The starting design is a 63-residue minibinder of three helices with a short tail, and it sits on phosphohistidine phosphatase SixA from a Clostridiaceae bacterium. Every structure here is a model's output, and every verdict on binding is read from such models; nothing has been tested at the bench.

Target sequence (possibly one domain of the protein): MQLILFRHGIAEDLKPDTTDDERHLTVRGIHRLRDELPGLRRLLDRAAPLAVWSSPLCRALETAQILADEIGPVEVRTVRAILDGDLDELLRLAACLDPNTQLIVVGHEPTLGIWSQAMTGVALPFKKASAAAIEWTDSQAPRGQLVWFCQPRTLRCLK
Starting binder sequence: MSKEERTAYYRRILRRYNREYQEALDAGDDKRASRILRKIIAVTRKMKREGLKPNFVSMLYRG

The predicted pose of the binder on its target:
Amino acid sequence: MQLILFRHGIAEDLKPDTTDDERHLTVRGIHRLRDELPGLRRLLDRAAPLAVWSSPLCRALETAQILADEIGPVEVRTVRAILDGDLDELLRLAACLDPNTQLIVVGHEPTLGIWSQAMTGVALPFKKASAAAIEWTDSQAPRGQLVWFCQPRTLRCLK
Amino acid sequence: MSKEERTAYYRRILRRYNREYQEALDAGDDKRASRILRKIIAVTRKMKREGLKPNFVSMLYRG
């Protein structure tokens, strides 16, 4: 299984009269994210099954839906373990998928950096819309091999 | 310190570190971002050894 950790796109700043859950992607964030998607598609195996899971927060769901529309068709699933930072629960759920699945996980920092360290031994600092692919072959252990890590600029250049 | 007091202490440190981490990432200061991320990981490992939980939801300020 390939696990693709993806940090949500550029979102609105938190304002005094809004909650964190109400922070949406900015217009600039949407445009930059869409500019990355051709590059991300080149790193995917078109013959393998695709799944897209997201944190329930608006900025993550919006990112996940844009990914799903461009790369799919695929339905976005919300998974609370992504919001809670629960890697063990995430991997338990992922182990139920087809072992050839490419699973895109749309989440947040510092959680993704912590997970990259836990799975690969490398603490990856995710900018908004950064992505990393981890090959996870042992469903009984949270250990994987880092395949690639791409910043947004890199994904835009891979077109 | 009680378990609850230690948890609150560590979570306060993690929120501060996460704010600094997000600022470093936004500024493109990759060296500083990597240093802070390693501090966050060290605190979360220490909390785990003490049977404490970091509460990642409270750390999501600015994403």

In the computed pose, helix 1 of the binder lies along the target's 108–110 and 125–126 stretches. There, binder Y21 hydrogen-bonds to target E109 and packs against E109, P110 and P125, while Q22 bonds to R7 and to the backbone of E109. N18 rests on P110, and L25 covers P125 and F126. Helix 2 supplies L37, I40 and I41, which cover a greasy strip including G113, I114 and P125, and D30, which pairs its charge with target K127. Helix 3 places F56 against D84, G85 and I114, V57 against L83, and M59 on P110. L60 reaches L83 and H108, and the tail residue Y61 lies on L14.

The first mutant carries I40K in helix 2 and F56I in helix 3. Following these swaps, the target is predicted to be bound far worse than by the template, which stays as it is. In the template, I40 packs on target P110 and I114, and F56 on D84, G85 and I114. The mutant has no pose the model trusts, so its new contacts can't be read. A charged lysine probably suits the greasy patch at I40 poorly, but the two swaps are not separated.

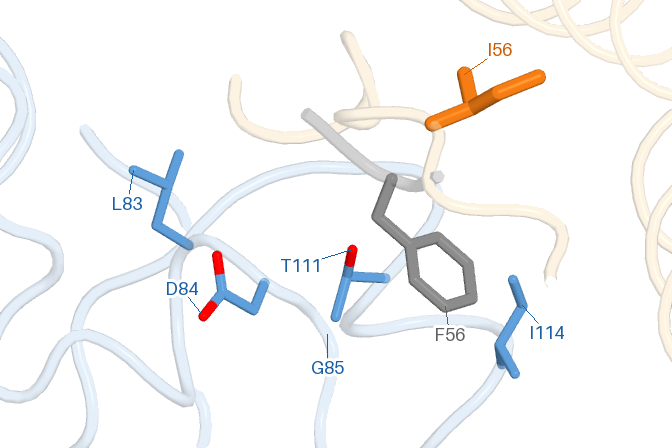
Close-up of F56I laid onto the earlier design's pose, with the old side chain gray, the new one orange and target residues L83, D84, G85, T111 and I114 blue. Only one of the repeated predictions is pictured each time, with dashes for its possible hydrogen bonds; only those that persist from model to model count as bonds in the text.

The next mutant changes the tail, with Y61P and G63Q. On this binder, the pair is predicted to hold the target about as tightly as the template does, and the template is kept. Y61 loses its packing on target L14, and P61 finds no lasting partner. At the last position, the backbone bond from G63 to R7 disappears, and Q63 only grazes L14. L37 also leaves P125. The contacts alone would suggest a loss, so they don't explain the level result.

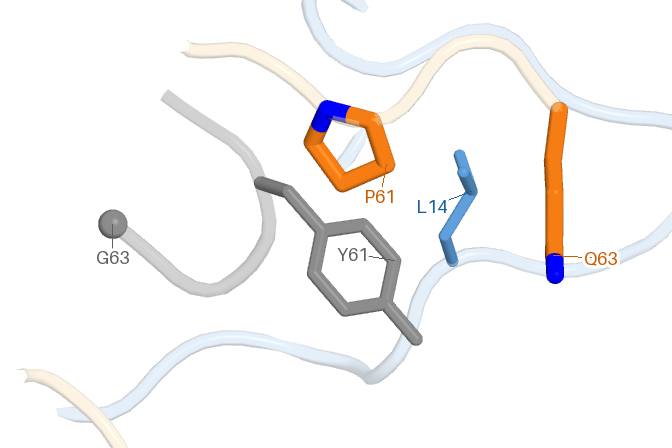
Close-up of Y61P and G63Q, with the old binder laid onto the new pose and target residue L14 shown.

R38N in helix 2 and M59L in helix 3 come next. For this pair, the model expects binding to rise by a large margin, and both swaps enter the template. L59 keeps the packing on target P110 that M59 had, while N38 makes only slight contact with A123, where R38 had no steady partner. Leucine is compact and greasy, which plausibly suits P110, but the contacts hardly account for so large a gain, and neither swap is isolated.

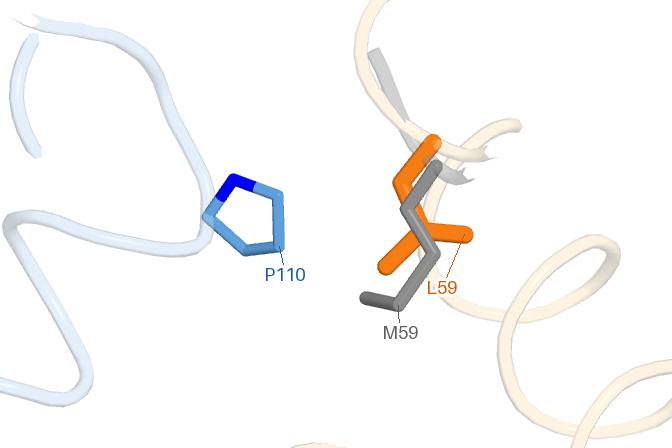
Close-up of M59L beside target residue P110.

In the new template, Y61 packs on target D20. The mutant built on it carries Y21F in helix 1 and F56L in helix 3. It is predicted to be a far looser binder than the template, which stands. F21 still packs on E109, P110 and P125, but without a hydroxyl it loses the hydrogen bond to E109. L56 keeps I114 and gives up D84 and G85, and I40 loses I114 as well. Lost polarity at one site and a lost aromatic ring at the other both fit the result, and their shares are unknown.

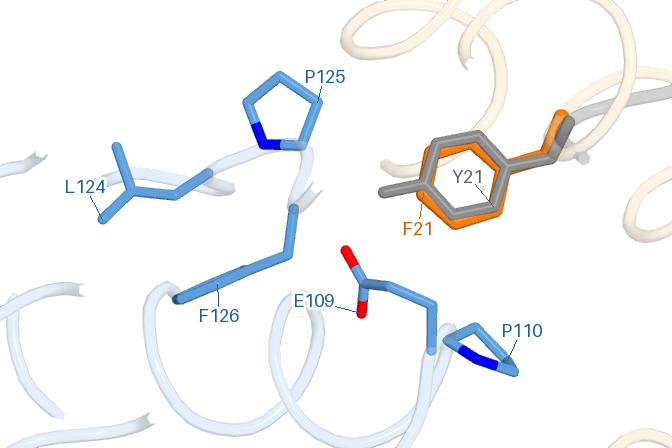
Close-up of Y21F with target residues E109, P110, L124, P125 and F126.

T44M in helix 2 is then paired with Y61F in the tail. The predicted outcome of these swaps is a large loss of binding to the target, and the template is unchanged. M44 packs on target I114, which T44 only grazed, while F61 drops the contact with D20. Elsewhere, L37 leaves L124, and both I40 and F56 leave I114. The bulkier methionine may be crowding its neighbors off I114, though Y61F could share the blame.

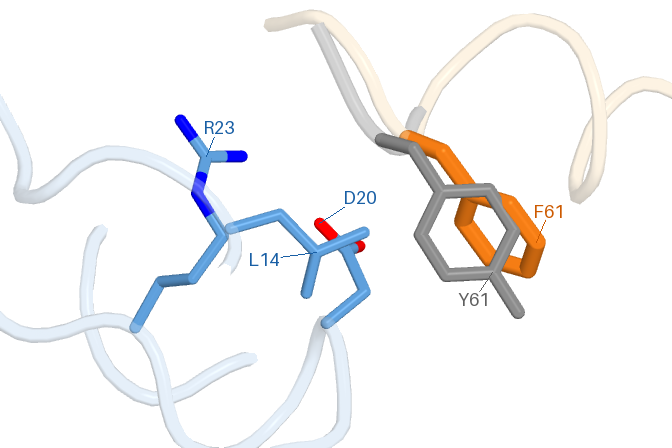
Close-up of Y61F with target residues L14, D20 and R23.

The following mutant holds Y21R in helix 1 and Y61E in the tail. Following these swaps, the target is predicted to be bound worse than by the template, which remains. R21 forms a salt bridge with target E109 and bonds to the backbone of L124, but loses the tyrosine's packing on P110 and P125. E61 makes only light contact with D20 and R23; like charge facing D20 is a likely handicap. F56 gains P110 and S34 gains a bond to the backbone of A123, while D30 loses its salt bridge with K127, Q22 its bond to the E109 backbone, and L37 its contact with L124.

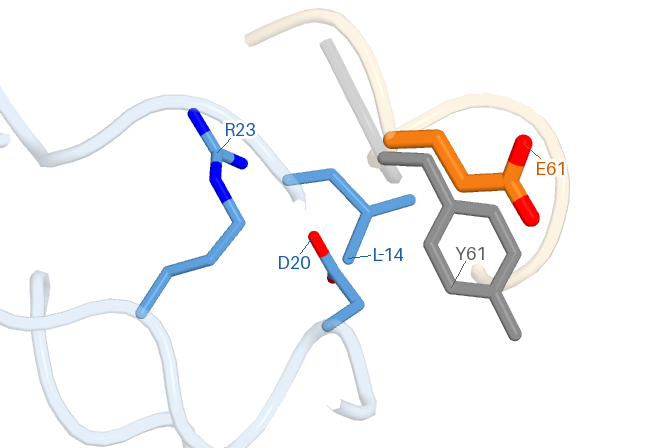
Close-up of Y61E with target residues L14, D20 and R23.

V57A in helix 3 and R62G in the tail make up the next mutant. On this binder, the pair is predicted to grip the target more tightly than the template, and both swaps are carried forward. A57 still packs on target L83 with a smaller side chain. G62 lightly touches D20, where R62 had no steady contact. These changes are too small to explain the gain or to divide it between the swaps.

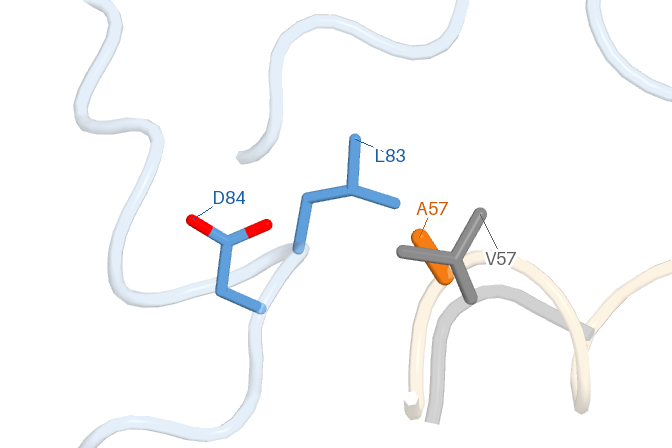
Close-up of V57A with target residues L83 and D84.

Next, Y61K and G63Q alter the tail together. For this pair, the model expects binding to rise, and both swaps join the template. K61 packs on target L14 and D20, where Y61 had D20 alone. The backbone of Q63 bonds to R23 and R59, whereas G63 merely grazed R23, and L60 now also packs on L57. A positive lysine beside the acidic D20 is a sensible match. G63Q came out level earlier, alongside Y61P, so its own contribution stays open.

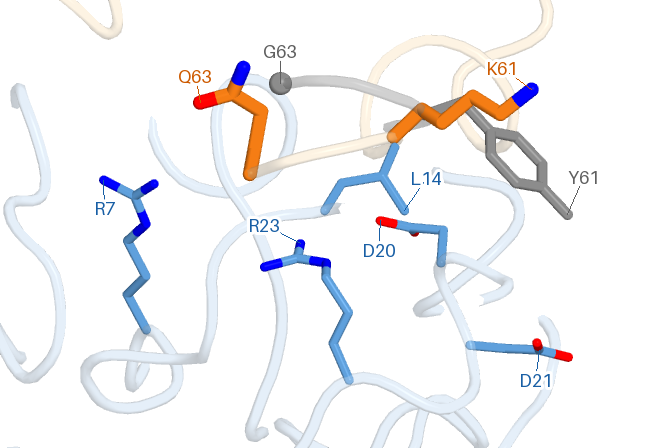
Close-up of G63Q and Y61K with target residues R7, L14, D20, D21 and R23.

F56P in helix 3 and G62I in the tail are tried on that template. The mutant is predicted to bind far more loosely than the template, which is retained. P56 scarcely reaches target D84, and the contacts of F56 with G85 and I114 are gone. The G62 backbone bond to D20 is lost too; I62 makes only glancing contact with D20, R23, R59 and E109. L60 loses L57 and its backbone bond to R59, and K61 loses D20. A small, non-aromatic proline probably cannot fill the phenylalanine's place, but G62I may also do harm.

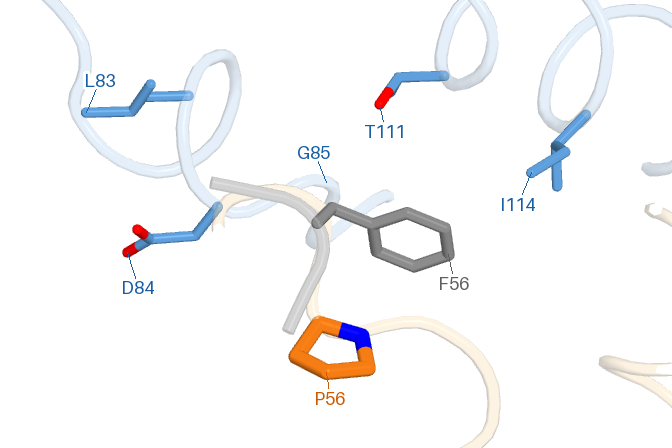
Close-up of F56P with target residues L83, D84, G85, T111 and I114.

The next mutant carries two helix 2 swaps, A33L and R45Y. The predicted outcome is a loss of binding to the target, and the template stays. L33 packs on target P125, which A33 only brushed. Y45 has no steady partner, so the R45 bond to Q117 is gone. L25 trades F126 for K127, D30 loses its salt bridge with K127, and L59 leaves P110. The added bulk of L33 may disturb these neighbors, though R45Y is not ruled out.

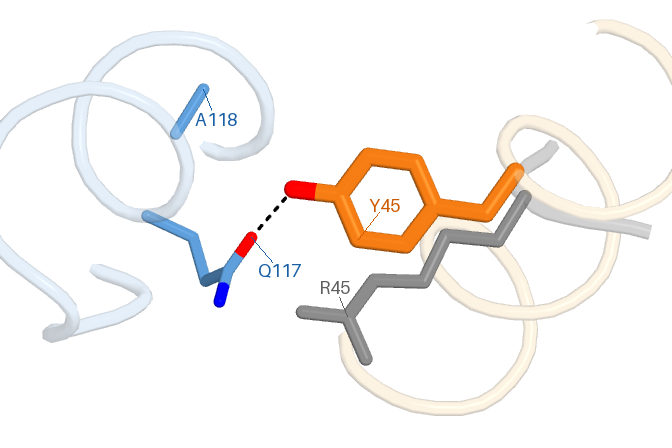
Close-up of R45Y with target residues Q117 and A118.

R45T in helix 2 comes with L60R in helix 3. Following these swaps, the target is predicted to be bound about as well as by the template, which is kept. T45 drops the bond to target Q117. R60 packs on L57, L83 and H108, keeps the backbone bond to R59 and adds a side-chain bond to the backbone of L83. Its charge lies near that of R59, an expected cost that the new contacts may offset. Q22 loses the E109 backbone, and A57 loses L83.

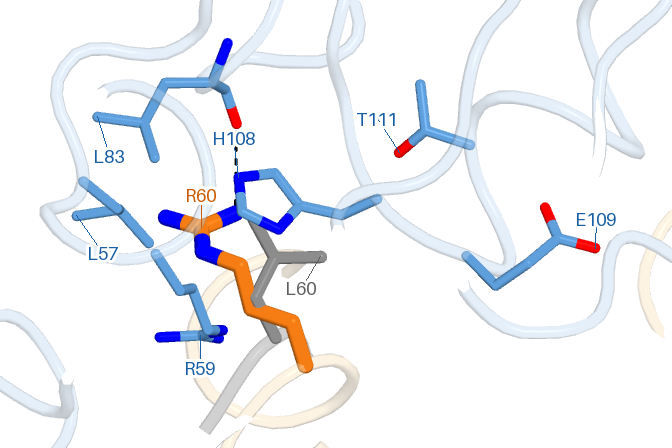
Close-up of L60R with target residues L57, R59, L83, H108, E109 and T111.

R45E in helix 2 and Q63D at the tail's end are next. On this binder, they are predicted to leave the grip on the target much like the template's, so the template stands. E45 has no steady contact and gives up Q117. D63 forms salt bridges with target R7 and R59, packs on and bonds to H8 and H108, and bonds to the backbone of E109. Its own backbone keeps R23 but not R59. D26 pairs with K128 and L37 gains P125, while G62 loses D20. Opposite charge suits R7 and R59, yet no net gain is predicted.

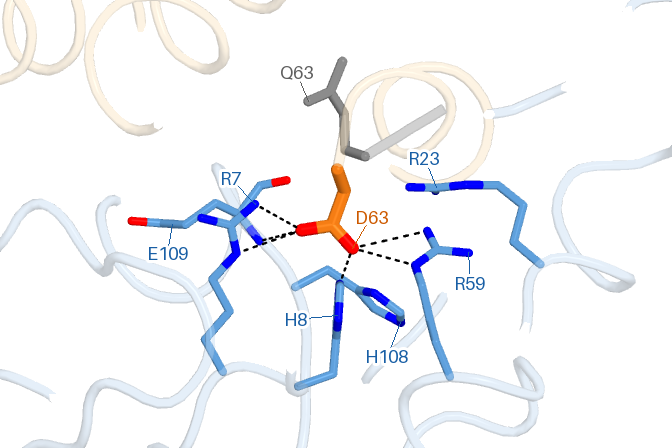
Close-up of Q63D with target residues R7, H8, R23, R59, H108 and E109.

N18D in helix 1 is combined with Q63F. For this pair, the model expects binding to fall, and neither swap is kept. D18 still packs on target P110, and the backbone of F63 holds R23 and R59 just as Q63 did. The changes lie nearby: F56 swaps D84 for P110, L59 leaves P110, and L60 leaves L57. Those losses fit the drop, but the contacts don't show which swap causes them.

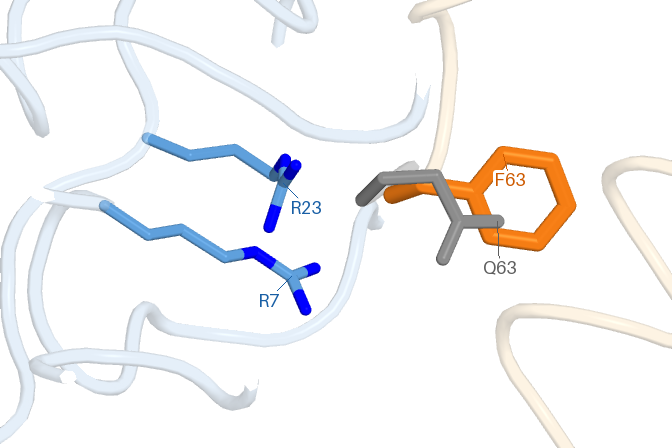
Close-up of Q63F with target residues R7 and R23.

L25W in helix 1 then appears with Q63E. This mutant is predicted to be a looser binder than the template, which remains in place. W25 keeps target P125 and F126 and adds K127. E63 forms salt bridges with R7 and R59, touches and bonds to H8 and H108, bonds to the E109 backbone and keeps both backbone bonds. L37 gains P125, but Y21 loses P125, Q22 loses the E109 backbone, and L59 loses P110. The larger tryptophan may be displacing its neighbors, although Q63E cannot be cleared.

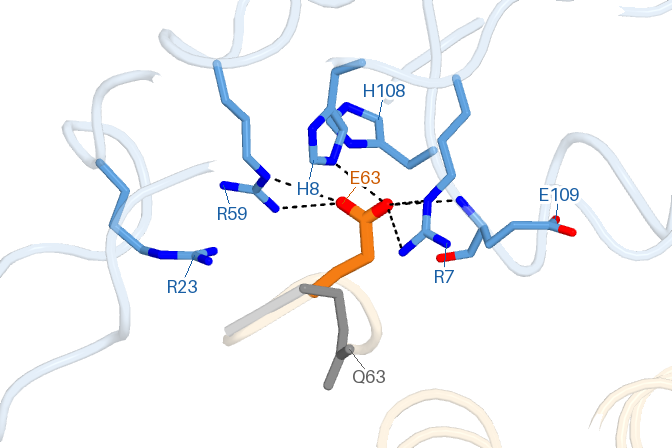
Close-up of Q63E with target residues R7, H8, R23, R59, H108 and E109.

Two helix 1 swaps, N18I and Q22Y, form the next mutant. Their predicted outcome is a loss of binding to the target, and the template is unchanged. I18 packs on target P110 as N18 did. Y22 bonds to the E109 backbone and packs on E109, but no longer bonds to R7. F56 again moves from D84 to P110, L59 loses P110, and L60 loses L57. The missing polar link to R7 is one plausible cause; N18I may be another.

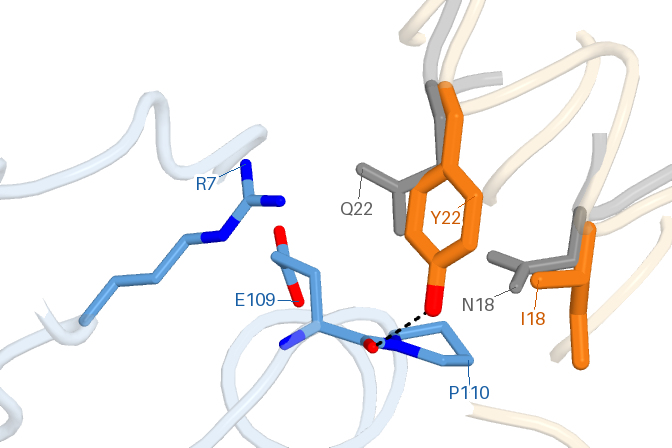
Close-up of Q22Y and N18I with target residues R7, E109 and P110.

L25F in helix 1 is tested with A33R in helix 2. Following these swaps, the target is predicted to be bound far worse than by the template, which holds its place. F25 packs on target E109, P125, F126 and K127, and R33 packs on P125. L37 gains I114, K48 pairs with D88, and the Q63 backbone reaches H8. Against that, Y21 leaves P125, Q22 loses R7, and D30 loses K127. Two larger side chains may be pushing established contacts aside, with no way to say which matters more.

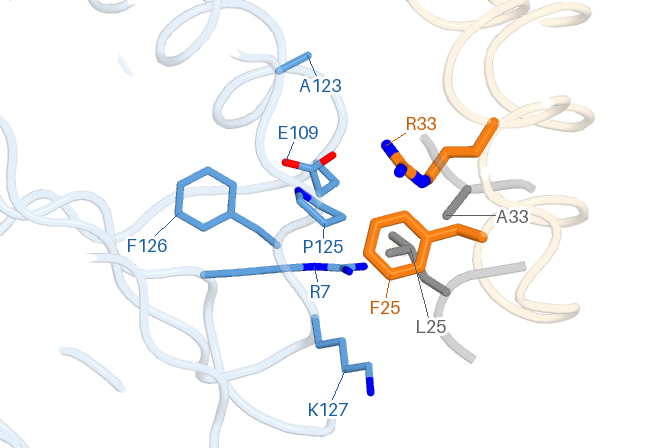
Close-up of L25F and A33R with target residues R7, E109, A123, P125, F126 and K127.

L60E in helix 3 is joined by K61S in the tail. On this binder, the pair is predicted to bind the target about as tightly as the template, which is retained. E60 leaves target L57 but packs on H108, E109 and P110, and its side chain bonds to T111 and to that residue's backbone; the backbone bond to R59 survives. S61 keeps D20 and loses L14, and Q22 loses the E109 backbone. The new polar contacts may offset the lost ones.

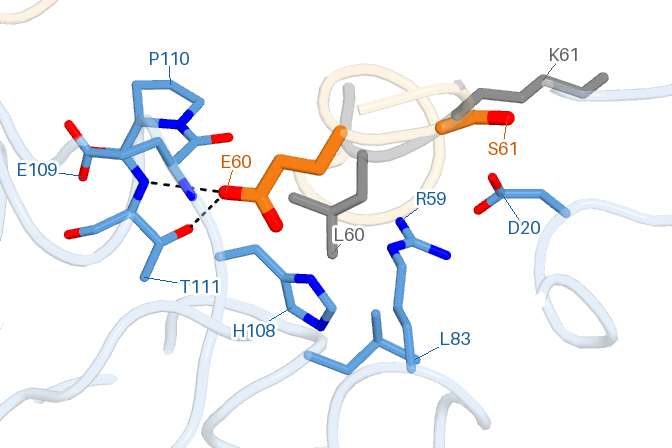
Close-up of L60E and K61S with target residues D20, R59, L83, H108, E109, P110 and T111.

R45A in helix 2 and K61R in the tail are tried together. For this pair, the model expects binding to hold about level, so the template does not change. A45 loses the bond to target Q117. R61 packs on L14 and D20 exactly as K61 does, which fits the positive charge the two share.

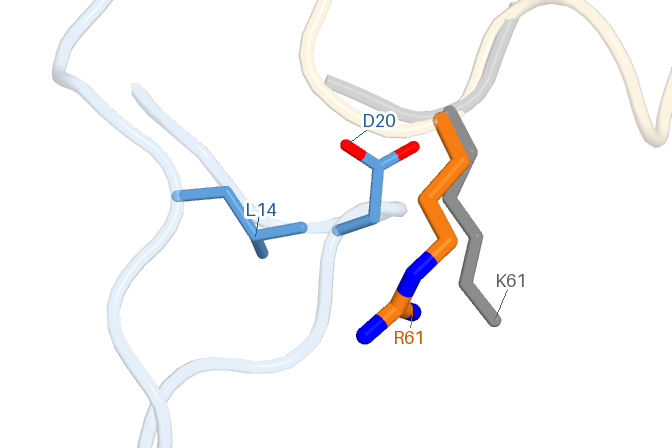
Close-up of K61R with target residues L14 and D20.

The best design is therefore the template carrying R38N, V57A, M59L, Y61K, R62G and G63Q, predicted to bind far better than the starting design.

Final binder sequence: MSKEERTAYYRRILRRYNREYQEALDAGDDKRASRILNKIIAVTRKMKREGLKPNFASLLKGQ

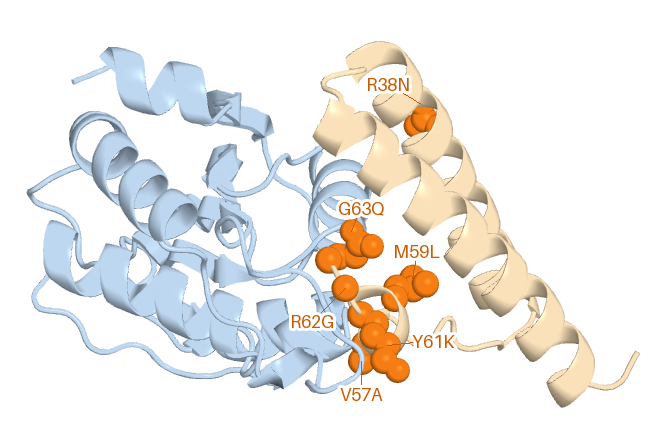
The whole final complex, with the target pale blue, the binder pale orange and the side chains that differ from the start shown as orange spheres.

For this target, the predictions favor a binder with a greasy, well-fitted center and a polar or positive rim. Position 56 seems to want phenylalanine against D84, G85 and I114: isoleucine, leucine and proline all appear in mutants predicted to be far worse, though always with a partner swap. Position 21 favors tyrosine, which both packs on P110 and P125 and bonds to E109; phenylalanine and arginine each keep only part of that, and both sit in losing pairs. Leucine at 59 is a good choice against P110, and its contact there is lost in several of the weaker mutants. I40 is best left greasy, with the caution that its lysine swap came with F56I.

Around P125, more contact is not the same as better predicted binding. Larger side chains at 25 and 33 gain contacts yet appear only in losing pairs, so L25 and A33 are the safer choices. The D30 salt bridge with K127 is worth protecting: D30 itself is never changed, but each mutant that loses this bridge is predicted to bind worse. Q22, with its link to R7, also looks worth keeping, on thinner evidence.

The rim is more forgiving. At 61, lysine or arginine suits L14 and D20, serine and proline occur in level pairs, and glutamate and phenylalanine occur in losing ones. Position 60 tolerates leucine, arginine or glutamate. The R45 bond to Q117 looks dispensable, since threonine, glutamate and alanine all sit in level pairs. At 63, acidic side chains gather many contacts around R7 and R59 without any predicted gain, so glutamine remains a reasonable choice. Above all, the predictions advise against adding bulk or charge to the packed center merely to collect more contacts.